# Replacements in a minibinder against a protein-tyrosine-phosphatase

A tyrosine on a helix of the target, a protein-tyrosine-phosphatase, is the landmark of this site: two helices of a 92-residue minibinder meet around it. All structures and binding outcomes here are computed, and none is measured.

Target sequence: MKKILVVCMGNICRSPTGEAVLRKKAQLMDINVTVDSAGTIGFHQGNPPDSRSKSAGEKRGYSFKGITSRKVVDKDFEEFDLILAADKANLDDLMRQCPAHLQYKLALFLSFGESQYQEIPDPYYGEGNGFELVLDLIEESSDAILNSI

Starting binder: SSSPRRRAPFNRRKLAMLKYILEKAKEQGKDAEQAREYLAAYRFAAREAGSRRLLRVVERLQRLLEEKDRAGEFGRRTYERFIRILEELQRQ

The predicted pose of the binder on its target:
Amino acid sequence: MKKILVVCMGNICRSPTGEAVLRKKAQLMDINVTVDSAGTIGFHQGNPPDSRSKSAGEKRGYSFKGITSRKVVDKDFEEFDLILAADKANLDDLMRQCPAHLQYKLALFLSFGESQYQEIPDPYYGEGNGFELVLDLIEESSDAILNSI
Amino acid sequence: SSSPRRRAPFNRRKLAMLKYILEKAKEQGKDAEQAREYLAAYRFAAREAGSRRLLRVVERLQRLLEEKDRAGEFGRRTYERFIRILEELQRQ
Repeated sequence: MKKILVVCMGNICRSPTGEAVLRKKAQLMDINVTVDSAGTIGFHQGNPPDSRSKSAGEKRGYSFKGITSRKVVDKDFEEFDLILAADKANLDDLMRQCPAHLQYKLALFLSFGESQYQEIPDPYYGEGNGFELVLDLIEESSDAILNSI
Repeated sequence: SSSPRRRAPFNRRKLAMLKYILEKAKEQGKDAEQAREYLAAYRFAAREAGSRRLLRVVERLQRLLEEKDRAGEFGRRTYERFIRILEELQRQ
């Protein structure tokens, strides 16, 4: 059984959405995976997902139940088979923490799909991209991710 | 099933990520032992996936690494050669 970790900075917007979408799509596709999410920083440790991300995802039928923010820990690189960064800054942070012999597990979340986007935009600060765009990108790449395992 | 069409996205993704890892290693001045670890891990991943293309590429980089390390010449220019090899393959 594959274990997938989705990583963004705070683990309240992009990575909980990635976790929720991958988990539901895997169930619908009858694919046996374990999915979790984490952040590169611990600022939001213990907090639920951002209410805007959660609301947008729930309207599409995704469940965020049980998801709470946590920081990536060293044992994550051993435990998970595939570790998916939301953007290059997240990827760089992971590479600084990940032992060399385990870095082959790292990838950008969007590198699996056909999107023109290489990075999932951070919707937290309203940078012109909404929570709906994040969901669209995550949904498309999640199909490709699950078909690759 | 591991048809060539299904492995092409896998190979492109892995080669791009390996190039990125090696670019960062170059910037950080990582030594031959660290480079050896990156390449050994990618060789393992290539074997697990059944990717002969990725395996050939990684083994080529491993041979270059050992040549330069034995000669006492491993360094920034060795990384530059790794990166050039990977860039040429991305255009194919």

That tyrosine is the target's Tyr104. The binder's second helix lies against it and the neighbouring Ala100 and His101, while the first helix spans the target surface from Asp92 and Met95 to Ser111 and Phe112. Each step alters the best design so far, called the template, and is compared with it.

## Step 1: p.Glu37Gln + p.Tyr38Val

In the binder's second helix, Glu37 rests on target Ala100, and Tyr38 on Ala100 and Gln103. The pair of replacements comes out ahead in the prediction and becomes the template. Gln37 reaches target His101 as well as Ala100, while Val38 keeps only Ala100. Removing a charge or trimming a bulky ring may suit this patch, but the two effects cannot be separated.

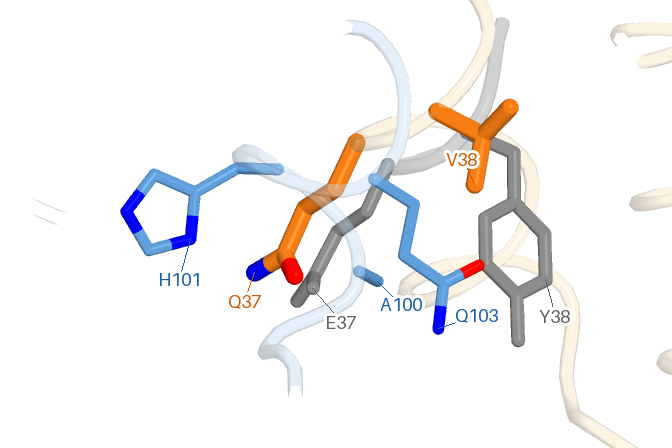
The p.Glu37Gln + p.Tyr38Val replacements, with old side chains gray, new ones orange, and target Ala100, His101 and Gln103 blue. Dashes in these pictures mark polar contacts in a single prediction; a bond that most other predictions lack is treated as absent in the text.

## Step 2: p.Met17Leu + p.Tyr20Lys

Met17, in the binder's first helix, lies against target Leu91 and Leu106. Nearby Tyr20 covers target Leu91, Asp92 and Met95 and hydrogen-bonds to Asp92. Replacing both is predicted to weaken binding greatly, and the template stays. No reliable binding arrangement emerges. Possibly a branched leucine and a charged lysine cover this largely nonpolar patch less well.

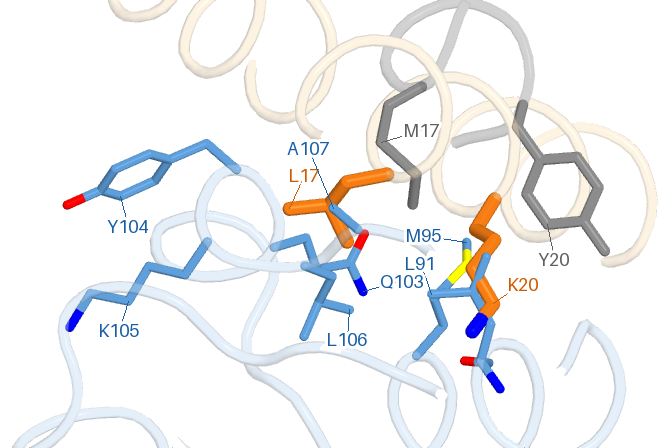
The p.Met17Leu + p.Tyr20Lys variant laid onto the template's pose, near target Leu91, Met95 and Leu106.

## Step 3: p.Lys14His + p.Lys24Glu

Both lysines belong to the binder's first helix. Lys14 hydrogen-bonds to the backbone of target Tyr104, and Lys24 forms a salt bridge with target Asp92 while leaning on Met95. The variant comes out far behind in the prediction, with its placement uncertain. Histidine may be too short to reach the backbone, and glutamate may repel Asp92; either could account for the loss.

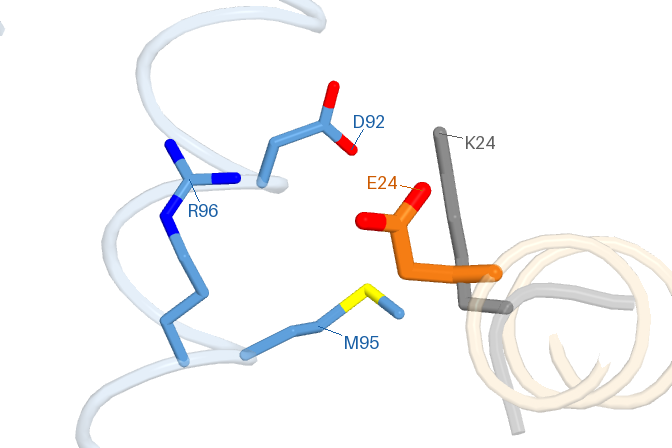
The p.Lys24Glu replacement beside target Asp92, Met95 and Arg96.

## Step 4: p.Arg13Phe

The binder's Arg13, also in the first helix, lies along target Ser111 and Phe112. A large weakening of binding is predicted for this single replacement, and the complex is too uncertain to read new contacts from. A rigid ring probably cannot follow the surface as a long, flexible arginine does, even with an aromatic neighbour available.

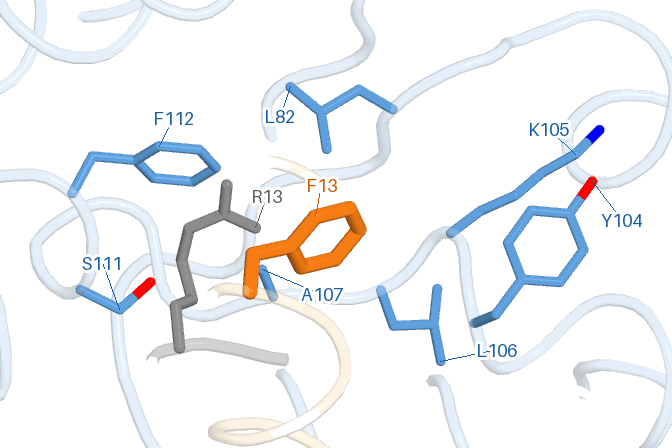
The p.Arg13Phe replacement with target Leu106, Ala107, Ser111 and Phe112.

## Step 5: p.Arg6Gln + p.Leu89Ala

Neither Arg6 in the binder's first helix nor Leu89 in its fourth has a consistent contact with the target. Together the replacements are predicted to strengthen binding, and both are carried forward. Gln6 just grazes target Asn147, and Ala89 still has no regular partner, so the contacts do not explain the gain.

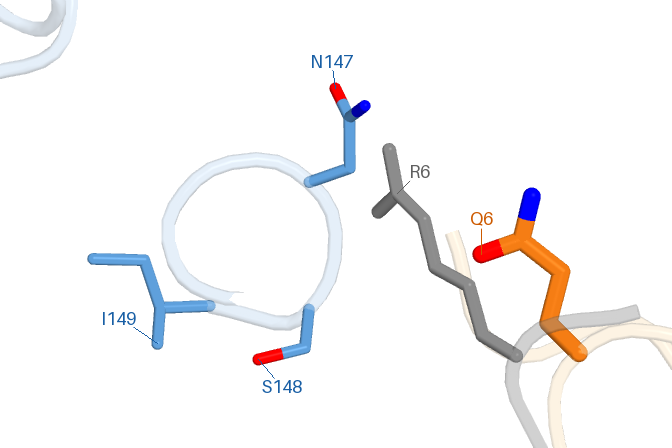
The p.Arg6Gln replacement near target Asn147, Ser148 and Ile149.

## Step 6: p.Ala41Leu

Ala41, in the binder's second helix, sits against target His101 and Tyr104. Leucine here falls far behind the template in the prediction and is not kept. The binder no longer takes up a dependable position. The likely cause is crowding, since the helix passes close to the target and may have no room for a larger side chain.

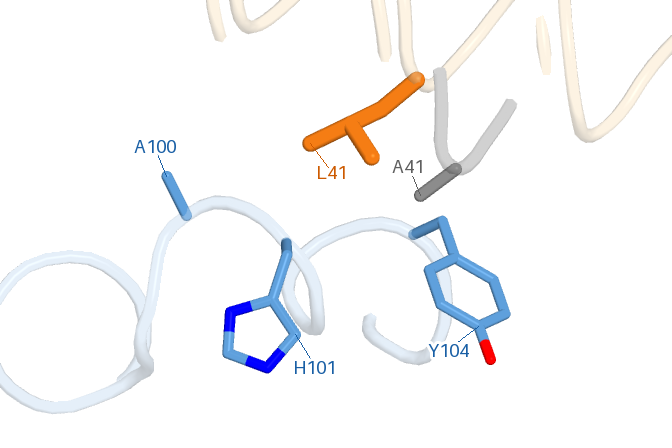
The p.Ala41Leu replacement facing target Ala100, His101 and Tyr104.

## Step 7: p.Arg12Lys + p.Gln28Asn

In the template's first helix, Arg12 forms a salt bridge with target Glu114, and Gln28 brushes target Arg96. These replacements are predicted to weaken binding sharply, leaving no trustworthy complex. Both preserve the general chemistry while shortening the side chain, so lost reach is a plausible cause, as is the loss of arginine's broad hydrogen-bonding group.

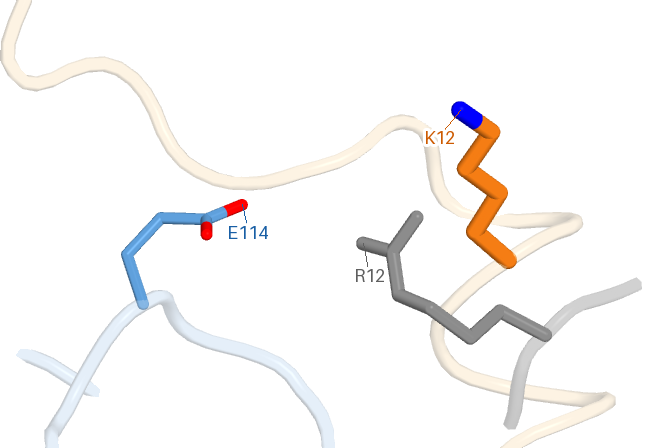
The p.Arg12Lys replacement overlaid on the template's pose, with target Glu114.

## Step 8: p.Arg13Asn + p.Met17Leu

The binder's Arg13 meets target Ser111 and Phe112, and Met17, a turn along, meets target Leu91 and Leu106. In the prediction, this pair comes out far behind. Asn13 hydrogen-bonds to Ser111 and touches Phe112, and Leu17 retains both leucine partners. In the second helix, however, binder Gln37 loses target His101 and binder Val38 loses target Ala100. The shorter side chains may shift the whole binder, preserving local contacts at the expense of distant ones.

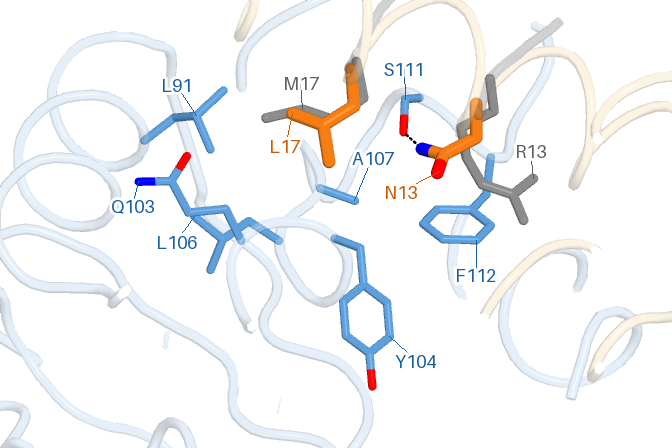
The p.Arg13Asn + p.Met17Leu replacements among target Leu91, Leu106, Ser111 and Phe112.

## Step 9: p.Arg13Pro + p.Met17Glu

The same binder positions change again: Arg13 beside target Ser111 and Phe112, and Met17 over target Leu91 and Leu106. Predicted binding is much weaker, and the binder's position is unresolved. Proline may distort the first helix, and glutamate would probably press a charge against nonpolar side chains.

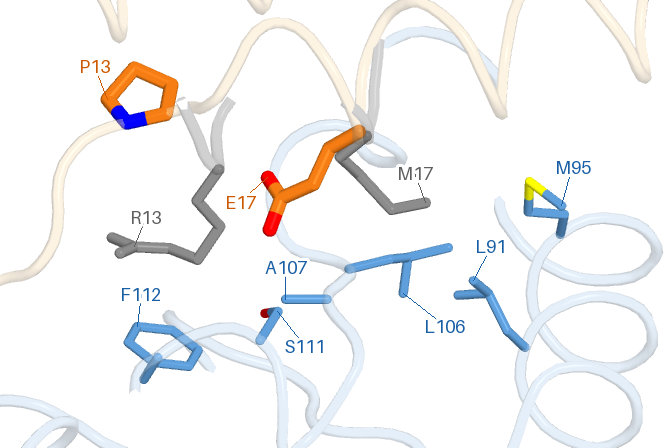
The p.Arg13Pro + p.Met17Glu variant laid onto the template's pose, by target Leu91, Leu106, Ser111 and Phe112.

## Step 10: p.Tyr42Leu

From the binder's second helix, Tyr42 rests against target Tyr104. The leucine variant comes out behind by a wide margin in the prediction, without a credible bound structure. Nonpolar character alone appears insufficient here; the ring's shape, its reach or its hydroxyl may matter.

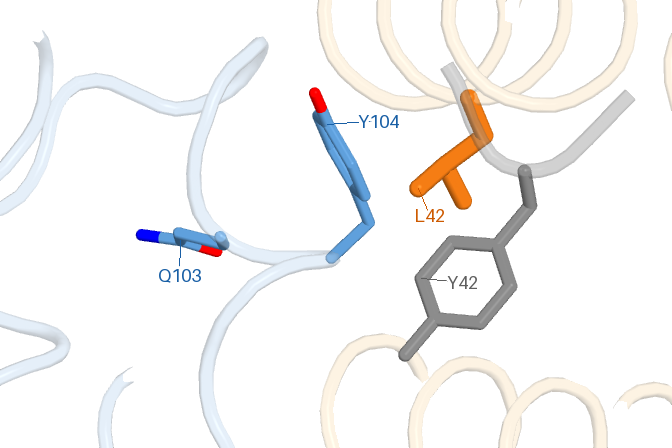
The p.Tyr42Leu replacement next to target Gln103 and Tyr104.

## Step 11: p.Gln6Ile + p.Ile21Val

In the binder's first helix, Gln6 makes glancing contact with target Asn147, and Ile21 fits against target Met95 and Gln103. The combination is predicted to weaken binding greatly. Ile6 has no lasting target contact, and Val21 holds Met95 but loses Gln103. Valine's missing carbon may leave a gap, although position 6 could also contribute.

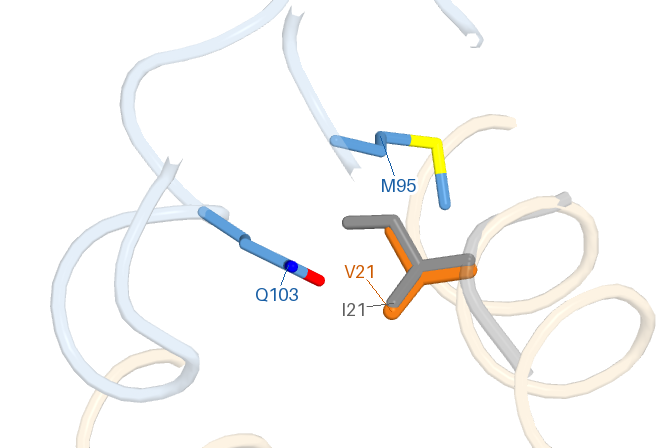
The p.Ile21Val replacement with target Met95 and Gln103.

## Step 12: p.Ile21Leu + p.Gln37Glu

Binder Ile21 touches target Met95 and Gln103, while Gln37, here returned to its starting glutamate, touches target Ala100 and His101. The prediction puts this variant far behind the template. Both new residues keep the same partners, so the contacts offer no explanation. Altered branching at position 21 or the restored charge at position 37 might be responsible.

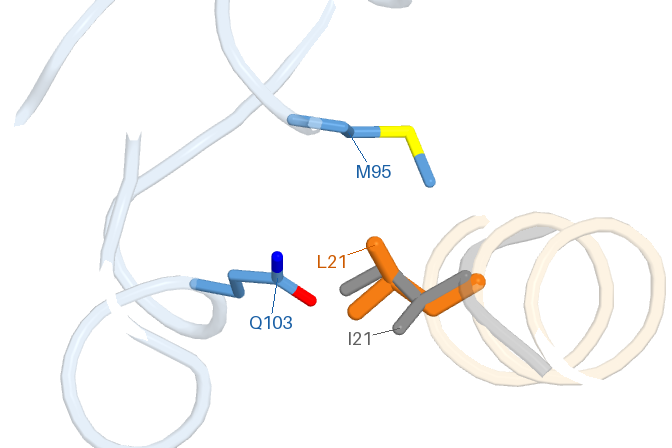
The p.Ile21Leu replacement alongside target Met95 and Gln103.

## Step 13: p.Tyr42Arg

Arginine takes the place of the binder's Tyr42, which lies on target Tyr104. Binding is predicted to weaken severely, and new contacts cannot be assigned with confidence. Taken with the leucine result, this suggests that neither length nor hydrophobicity substitutes for an aromatic ring against the target's tyrosine.

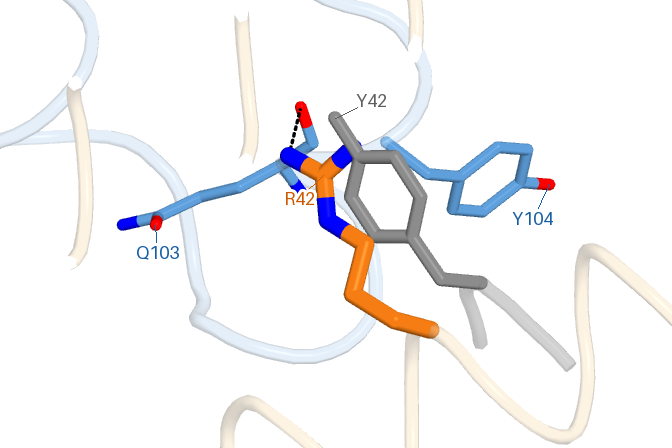
The p.Tyr42Arg replacement beside target Gln103 and Tyr104.

## Step 14: p.Lys24Arg

The binder's Lys24 pairs its charge with target Asp92 and lies against Met95. Arginine comes out about level in the prediction, so the template keeps lysine. Arg24 maintains the salt bridge and rests on both Asp92 and Met95. A positive charge on a long side chain seems to be what this position needs.

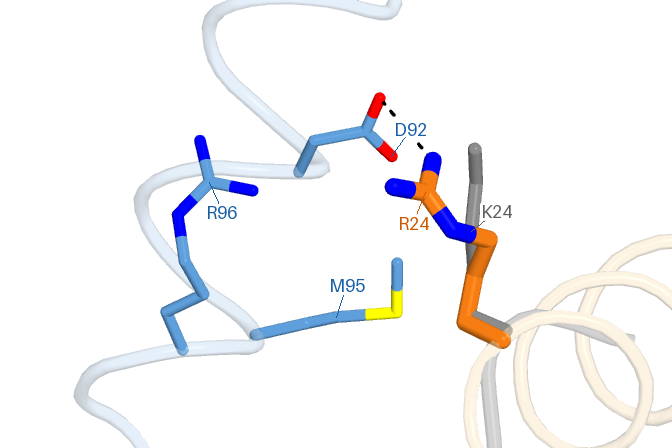
The p.Lys24Arg replacement near target Asp92, Met95 and Arg96.

## Step 15: p.Met17Tyr + p.Tyr20Phe

Binder Met17 covers target Leu91 and Leu106, and binder Tyr20 spans Leu91, Asp92 and Met95, with a hydrogen bond to Asp92. This variant lands far behind in the prediction, with no well-defined bound position. Tyrosine may be too bulky at position 17, and phenylalanine lacks the hydroxyl for that hydrogen bond. Neither replacement is tested alone.

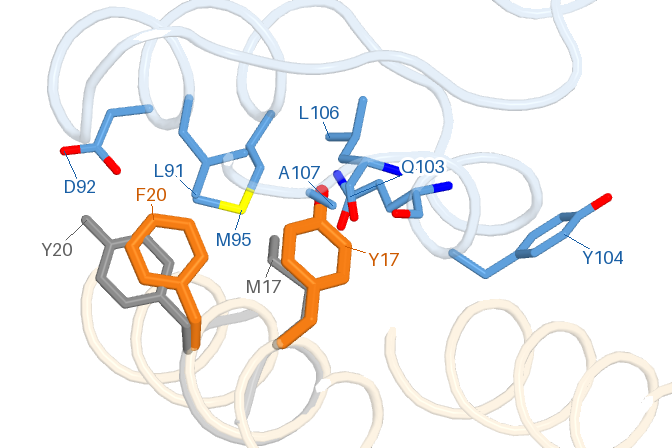
The p.Met17Tyr + p.Tyr20Phe variant overlaid on the template's pose, with target Leu91, Asp92, Met95 and Leu106.

## Step 16: p.Ala41Gly

This replacement removes the methyl group of the binder's Ala41, which sits against target His101 and Tyr104. It is predicted to strengthen binding and joins the template. Gly41 only skims those residues, but binder Phe44 and Ala45 settle onto Tyr104, recovering contacts that the starting design has and the preceding template lacks. Glycine probably lets the helix approach more closely, which also fits leucine's poor result here.

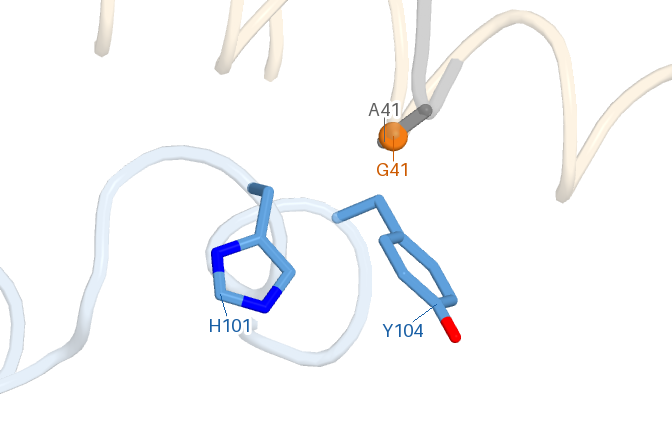
The p.Ala41Gly replacement facing target His101 and Tyr104.

## The resulting design

The best design of the series carries p.Arg6Gln + p.Glu37Gln + p.Tyr38Val + p.Ala41Gly + p.Leu89Ala. It comes out far ahead of the start in the prediction, and its interface is modelled with confidence.

Final binder: SSSPRQRAPFNRRKLAMLKYILEKAKEQGKDAEQARQVLAGYRFAAREAGSRRLLRVVERLQRLLEEKDRAGEFGRRTYERFIRILEEAQRQ

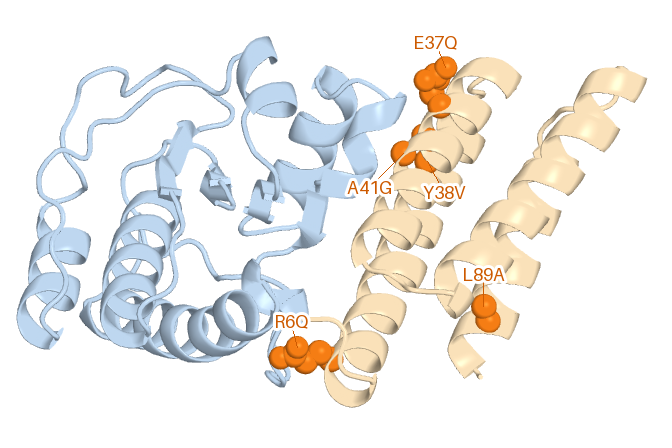
The whole final complex, with the target pale blue, the binder pale orange, and side chains that differ from the start as orange spheres.

## What this target wants from a binder

Around target Tyr104, the predictions favor a close-fitting second helix, with glycine at binder position 41 and Tyr42, Phe44 and Ala45 against the tyrosine. Gln37 and Val38 are favored as a pair by target Ala100 and His101. Gln6 and Ala89 are also favored together, for no evident structural reason.

Along the binder's first helix, the predictions favor a long Arg13 by target Ser111 and Phe112, Lys14 reaching the Tyr104 backbone, and nonpolar Met17 and Ile21 over target Leu91, Met95 and Leu106. Target Asp92 is best met by a hydrogen bond from Tyr20 and a lysine or arginine at position 24. Support for positions 14, 17, 20 and 21 comes from paired replacements, so their individual importance is less certain.

The predictions argue against bulk at binder position 41, leucine or arginine at 42, and phenylalanine at 13, and more tentatively against acidic residues at 17, 24 and 37. Conservative swaps also deserve caution, because a variant can keep its local contacts and still be predicted to bind far more weakly.